# Fitting a nanobody to a strand and its neighbouring helices

An exposed strand offers a binder backbone hydrogen bonds, but the side chains nearby must also fit. At this site, in a DNA-binding NtrC family response regulator from Pseudoxanthomonas, such a strand lay among helices bearing both acidic and nonpolar groups. The structures and binding outcomes described here were all computed, not measured.

Target sequence: MEKVRRVLFVEDEPDIAEVVADALSSEGFEVCVAANGRDALELLHTGIPFDSVITDVSMPDGVSGIDVAHEAARLNPAAKIIVASGHQLGHLPQLPERFEFIPKPYRLMGLLNAIS

Starting nanobody sequence: EVQLVESGGGVVQPGGSLRLSCVASRIRLRISALAWYRQTPGNQRDWLATITAPNIENYADSVKGRFTVSRDNAKNTVYLQMNSLRPEDTALYYCRDLGLGYWGQGTLVTVSS

The two are predicted to dock like this:
């Protein structure tokens, strides 16, 4: 039985979410997309065991991607956490070293490599 | 575009059973996560159950032991088997694609004497 790799992708821009979700699905990932931080937290709390979480820092509902990242890490200490931001790393809150940072704009292949 | 169509709702007596179906188009259920929710008037949609690949099931405490989620990948269909129904289960039931967040239009379940 092949283990299915499961990704939570937090992205508020629908066109980007569709393109990235399609690419991840084509690589065999089961992808769940949340359009904002509140939806992301809700999905984390439904018991789905995410192996990776990819989140944008800035989201429209006041729940930051950093908040989502911390909750994901609390629920699954082994999860790969990737934070995407247009801000320089030094302008973000102190991030745990286990979180991976990807600057925006990112290339699709770069994202796929990061969660591989 | 992804479409989800729920069916199987209806009127049932307390203690009865119903099986809801959610037929999906333009998604691959084998590697997709789907969930069931319900909504009563004036309230937010409540999460009930999730099925993820390969067939991992998760349930809200309010329905554990009474509801079972399952799927048939050949028919691109997710089911919610609801047993031991109570008047409190009366609601509009939705399936939701957790990939891109699409919702169905819902199917009404009424539990009454």
């Amino acid at each position: 039985m092949e283990k299915v790799r499961r990704v939570l992708f937090v992205e508020d821009e629908p066109d980007i979410a569709e393109v990235v979700a399609d690419a991840l699905s084509s690589e065999g990932f089961e992808v769940c997309v949340a359009a904002n931080g509140r939806d992301a937290l809700e999905l984390l709390h439904t018991g789905i065991p995410f192996d990776s979480v990819i989140t944008d820092v800035s989201m429209p509902d006041g729940v930051s991607g950093i908040d989502v990242a911390h909750e994901a890490a609390r629920l699954n200490p082994a999860a790969k956490i990737i934070v995407a931001s247009g801000h320089q790393l030094g302008h973000l809150p102190q991030l745990p070293e286990r979180f991976e940072f990807i600057p925006k704009p990112y290339r699709l292949m770069g994202l796929l490599n990061a969660i591989s | 575009e992804v479409q989800l169509v729920e069916s199987g709702g209806g009127v049932v007596q307390p203690g009865g059973s119903l099986r809801l179906s959610c037929v999906a188009s333009r998604i691959r259920l084998r590697i997709s996560a789907l969930a069931w929710y319900r909504q009563t008037p004036g309230n937010q949609r409540d999460w009930l159950a999730t099925i993820t690949a390969p067939n991992i099931e998760n349930y809200a405490d309010s329905v554990k032991g009474r509801f079972t989620v399952s799927r048939d990948n050949a028919k691109n269909t997710v089911y919610l088997q609801m047993n031991s129904l109570r008047p409190e289960d009366t609601a509009l039931y939705y399936c939701r694609d957790l990939g891109l967040g699409y919702w169905g239009q819902g199917t009404l379940v009424t539990v009454s004497s």

Numbering runs sequentially along each chain, without an antibody scheme. Target residues are labelled as such, and all others belong to the nanobody.

## CDR3 and the target strand

Initially, L98 and G99 in CDR3 both formed backbone hydrogen bonds with target V33. CDR1 touched target S25 and E30, while CDR2 lay against target R6, E30 and I48.

The first candidate, R96Y, was predicted to weaken binding greatly relative to the start. R96 had only grazed target D39 and E42, and the tyrosine variant could not be placed reliably. Losing a positive charge near two acids may have mattered, although such faint contacts hardly explained the size of the effect.

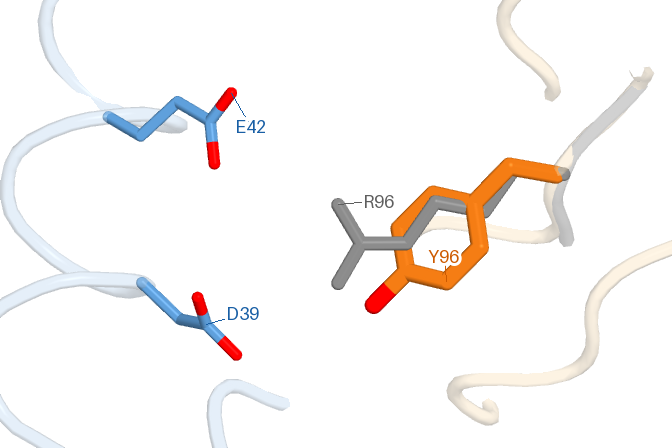
R96Y is laid onto the earlier pose near target D39 and E42, with the old side chain gray, the new one orange and target residues blue. Only one of the repeated predictions is pictured each time, with dashes for its possible hydrogen bonds; only those that persist from model to model count as bonds in the text.

With P54F, L98P and G99H together, computed binding fell sharply. No dependable pose emerged. P54 in CDR2 had been peripheral, whereas L98 had rested on target C32 and L43. Proline lacks a backbone NH and could have disrupted pairing with the strand, but its effect was not isolated.

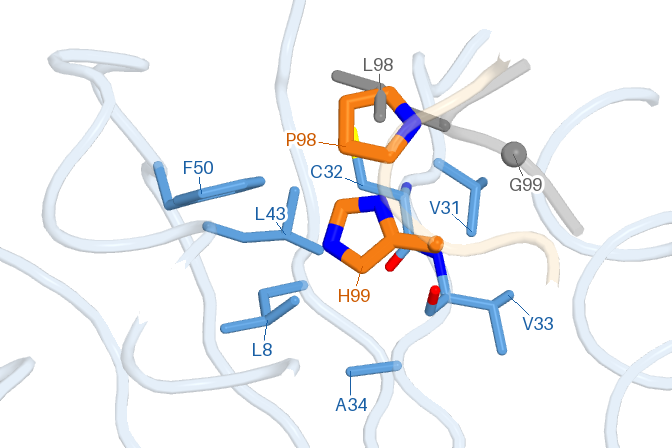
L98P and G99H are laid onto the earlier pose near target C32, V33 and L43.

Combining I31L, L98I and G99V gave a large predicted loss. The complex became uncertain. I31 in CDR1 had touched target S25, and the other two mutations put branching next to the backbone that paired with target V33, possibly crowding it.

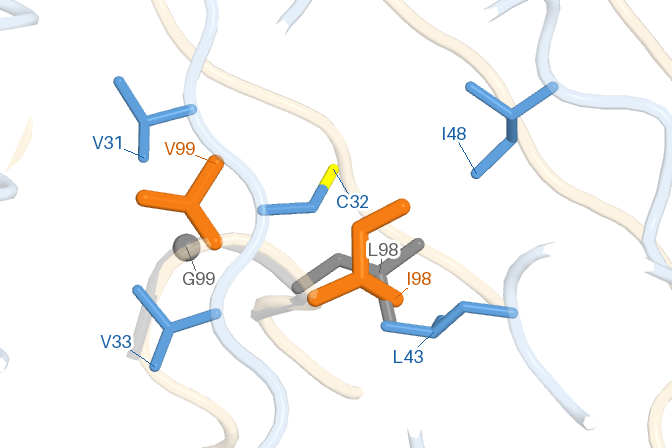
L98I and G99V are laid onto the earlier pose beside target C32, V33 and L43.

L98F alone was predicted to strengthen binding greatly. The nanobody shifted, and F98 lay against target D39, E42 and L43, with its backbone now bonded to target A35 instead of V33. The broad ring probably suited the leucine and the carbon stems of the two acids.

In CDR1, R28 gained salt bridges to target E18 and D22, while A33 left target E30 and now touched target L43. A53 in CDR2 lost target V4. The benefit may therefore have come from the whole rearrangement. This candidate became the best design so far, and F98 was carried forward.

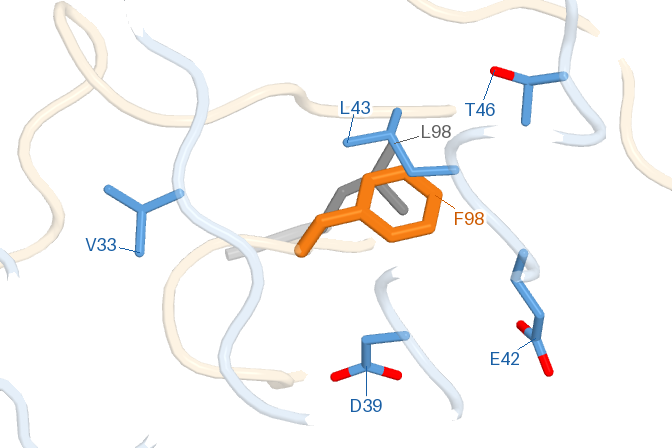
L98F is shown with the old binder laid onto the new pose, near target D39, E42 and L43.

## The acidic helices and the adjoining loop

Computed binding dropped steeply from that new level with R28S, A33V and F98L. No credible pose was found. The mutations removed the charge facing target E18 and D22 and altered both residues touching target L43, so several causes were plausible.

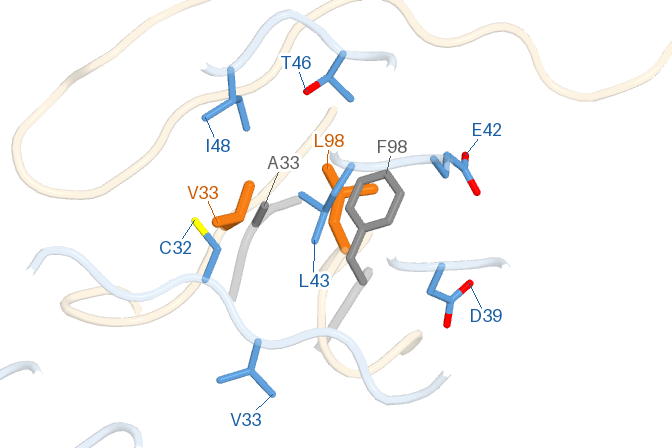
F98L and A33V are shown near target C32, E42 and L43.

R96Y, now made alongside F98, produced a predicted loss. In this background R96 had formed salt bridges with target D39 and E42, while tyrosine only touched and hydrogen-bonded to target D39. The pose moved, and despite new contacts elsewhere, R28 and R30 lost their salt bridges to target D22. A neutral hydroxyl seemed a poor substitute for a charge spanning two acids.

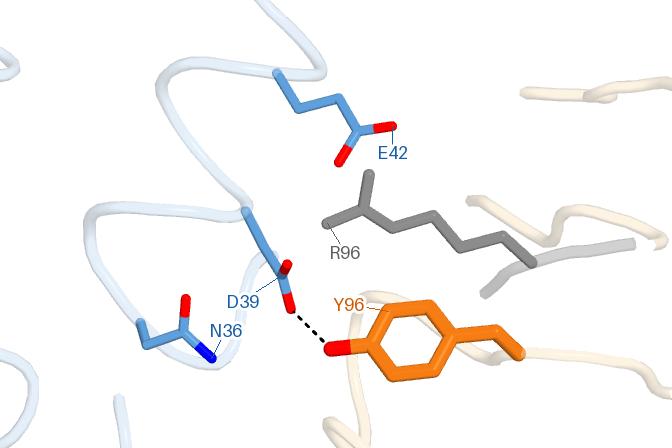
R96Y is shown beside target N36, D39 and E42.

The CDR2 mutation N58K was predicted to weaken binding. Asparagine had hydrogen-bonded to the backbone of target T46, whereas lysine merely lay against target G47 and I48. Y37 gained a hydrogen bond to target E42, but R28, R30 and T50 each lost a contact. The short amide apparently fitted this spot better than a long cation.

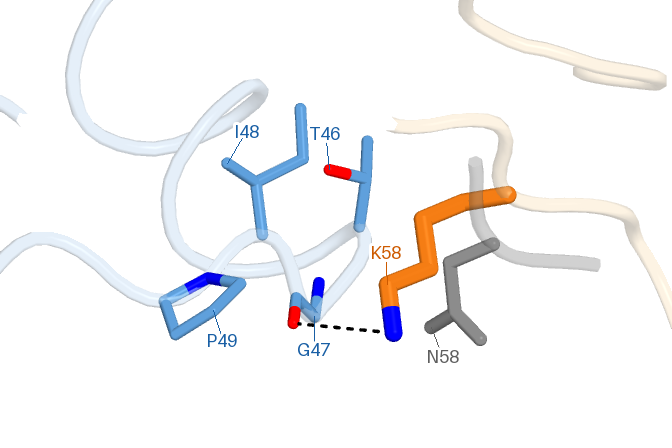
N58K is shown beside target T46, G47, I48 and P49.

For I31S, R96I and G99S, the outcome was a large predicted loss. The model could not settle on a complex. I31 had been touching target A21 and V33 and, like G99, bonding to the backbone of target V33. Serine at 31 offered less nonpolar surface and isoleucine at 96 could form no salt bridges, though no single mutation could be blamed.

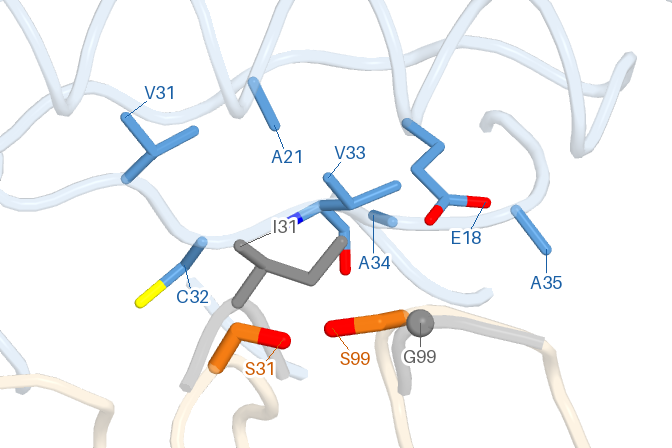
I31S and G99S are laid onto the earlier pose near target A21, V33 and A34.

I31L, T50E and L100W together sent computed binding far down. The pose was again unreliable. T50 in CDR2 had rested on target I48, and L100 in CDR3 on target P14. A carboxylate against isoleucine or a bulky indole against proline might have been hard to accommodate.

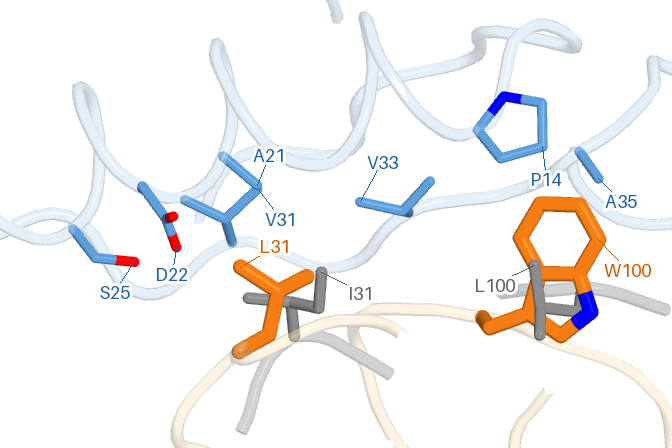
I31L and L100W are shown near target P14, A21 and V33.

## Around target L43 and I48

On its own, A33I was predicted to weaken binding severely. Alanine's methyl group had touched target L43, and isoleucine yielded no trustworthy pose. Since both are nonpolar, size was the likelier problem.

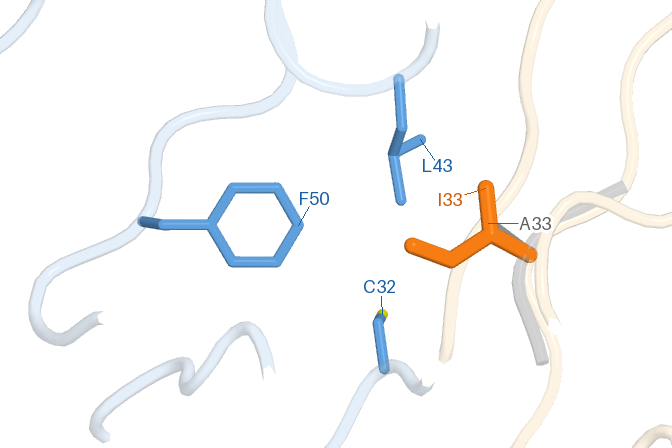
A33I is laid onto the earlier pose near target C32, L43 and F50.

A33T also brought a large predicted loss. Its placement against target L43 was uncertain. Threonine is smaller and more polar than isoleucine, which suggested that even modest growth beyond alanine was poorly tolerated.

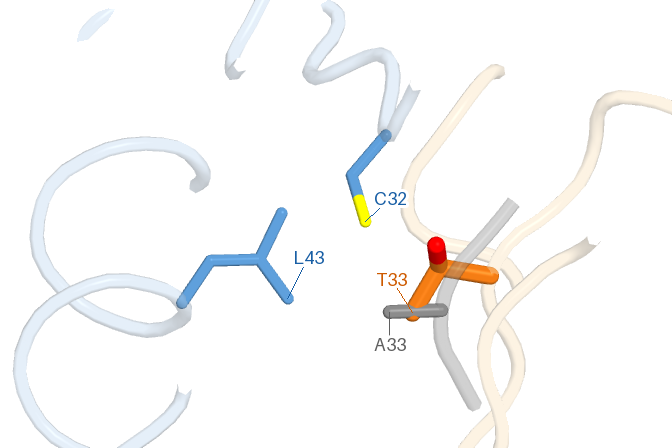
A33T is shown beside target C32 and L43.

Computed binding went down markedly with T50M. Threonine had sat against target I48, and methionine gave no convincing complex. Although chemically suited to isoleucine, it may have been too long, as the earlier glutamate may also have been.

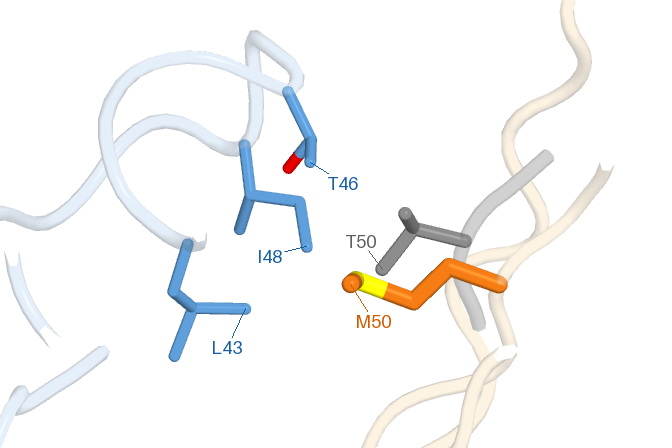
T50M is shown near target L43, T46 and I48.

The next candidate, F98D, was predicted to bind far more weakly. No reliable pose remained. Aspartate gave up the ring that had covered target L43 and would have brought negative charge toward target D39 and E42, a probable double penalty.

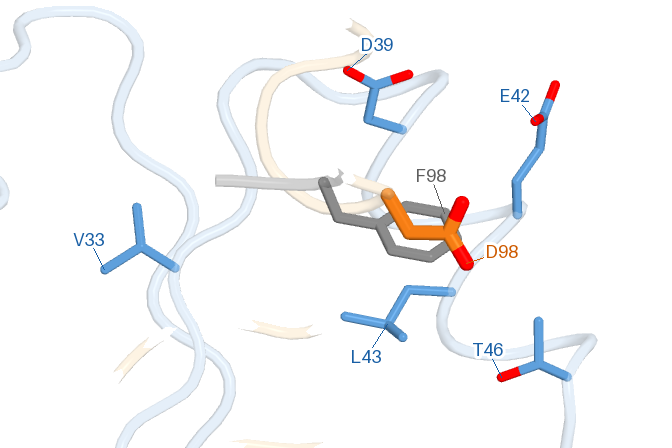
F98D is laid onto the earlier pose near target D39, E42 and L43.

## CDR1 and CDR3 along the strand

R28T, F98L and G99S jointly caused a steep predicted loss. The arrangement of the chains was uncertain. As in the R28S combination, both the arginine facing target E18 and D22 and the ring on target L43 were gone, leaving the effect of serine at 99 unknown.

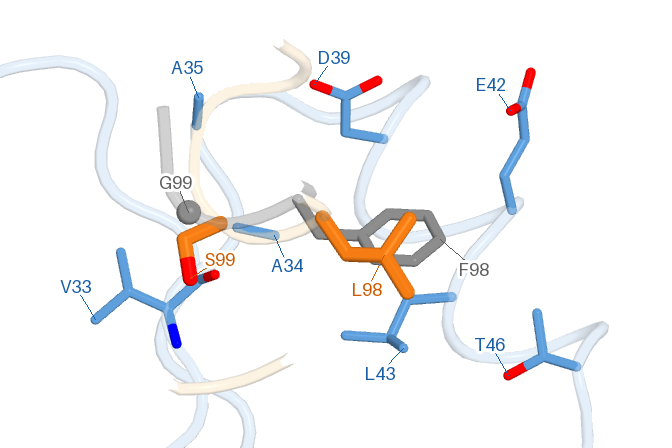
F98L and G99S are shown near target V33, E42 and L43.

With I31L, N58A and G99Y, computed binding declined. L31 kept the backbone bond to target V33 but touched target E18 instead of A21, and A58 lost the hydrogen bond to target T46. Y99 spread across target A17, V33, A34 and A35, taking over the backbone bond to target A35 that F98 had held. R96 and L100 also lost packing, so the new contacts seemed to come at the expense of existing ones.

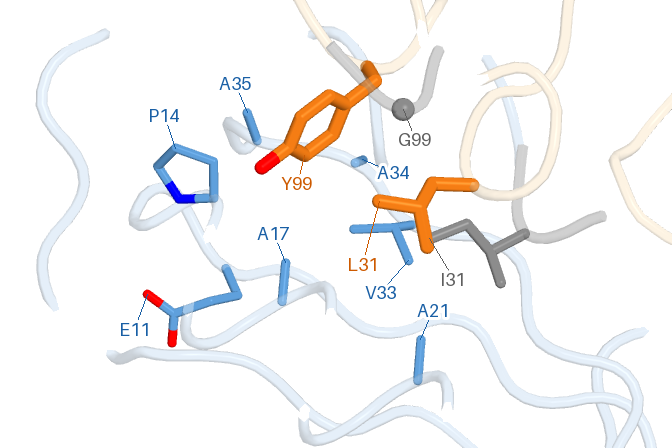
G99Y and I31L are shown near target A17, A21, V33 and A35.

A33L was predicted to weaken binding substantially. Leucine likewise gave no dependable pose beside target L43. Because it branches farther from the backbone than isoleucine or threonine, bulk itself appeared to be their shared difficulty.

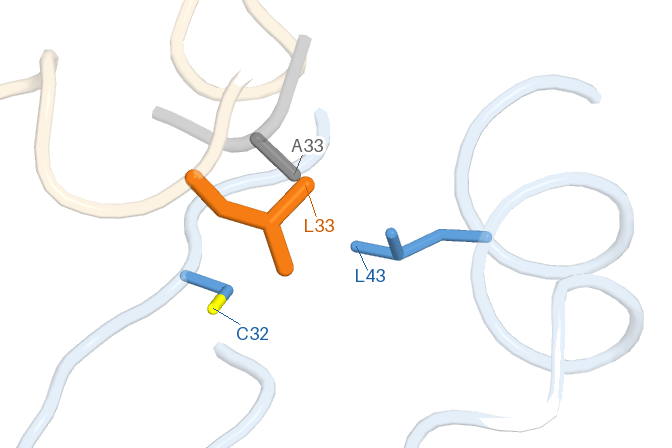
A33L is shown beside target C32 and L43.

A53S, G99S and L100R together gave a predicted gain. S53, like alanine, only brushed target E30. S99 preserved the backbone bond to target V33 and added packing against it, while R100 touched target P14 as leucine had. The added packing, or extra positive charge near an acidic surface, may have helped, but R100 showed no salt bridge and no mutation was tested alone. All three were kept.

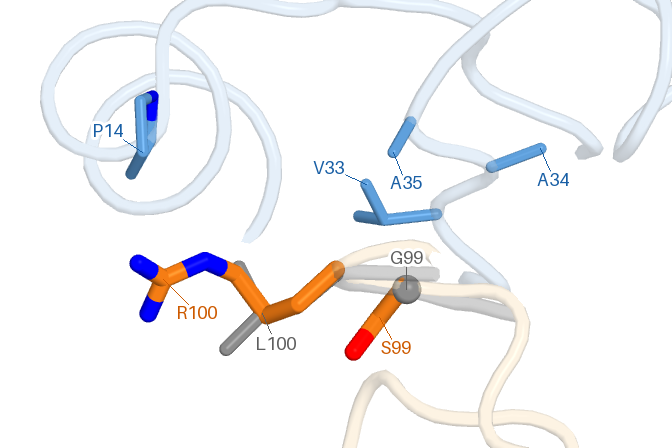
G99S and L100R are shown near target P14, V33, A34 and A35.

## The assembled interface

The best design overall carried A53S, L98F, G99S and L100R. It was predicted to bind far better than the start, with moderate confidence in the modelled interface.

Final nanobody sequence: EVQLVESGGGVVQPGGSLRLSCVASRIRLRISALAWYRQTPGNQRDWLATITSPNIENYADSVKGRFTVSRDNAKNTVYLQMNSLRPEDTALYYCRDFSRGYWGQGTLVTVSS

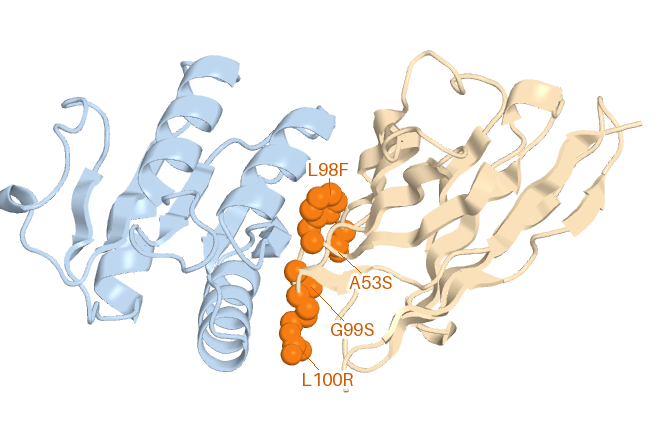
The final complex is shown with the target pale blue, the binder pale orange and the side chains that differ from the start as orange spheres.

The predictions favored an aromatic ring at nanobody position 98, covering target D39, E42 and L43, with backbone bonds from positions 31 and 99 to target V33 and from 98 to target A35. Nonpolar I31 and a small residue at 99 accompanied this arrangement. They also favored arginine at 96 for target D39 and E42. R28 paired with target E18 and D22, although its contribution was never isolated.

Elsewhere, the favored residues were compact: alanine at 33 against target L43, threonine at 50 against target I48, and asparagine at 58 reaching the backbone of target T46. The predictions argued against enlarging 33 or 50, placing lysine at 58, putting an acid at 98, or replacing the charge at 96.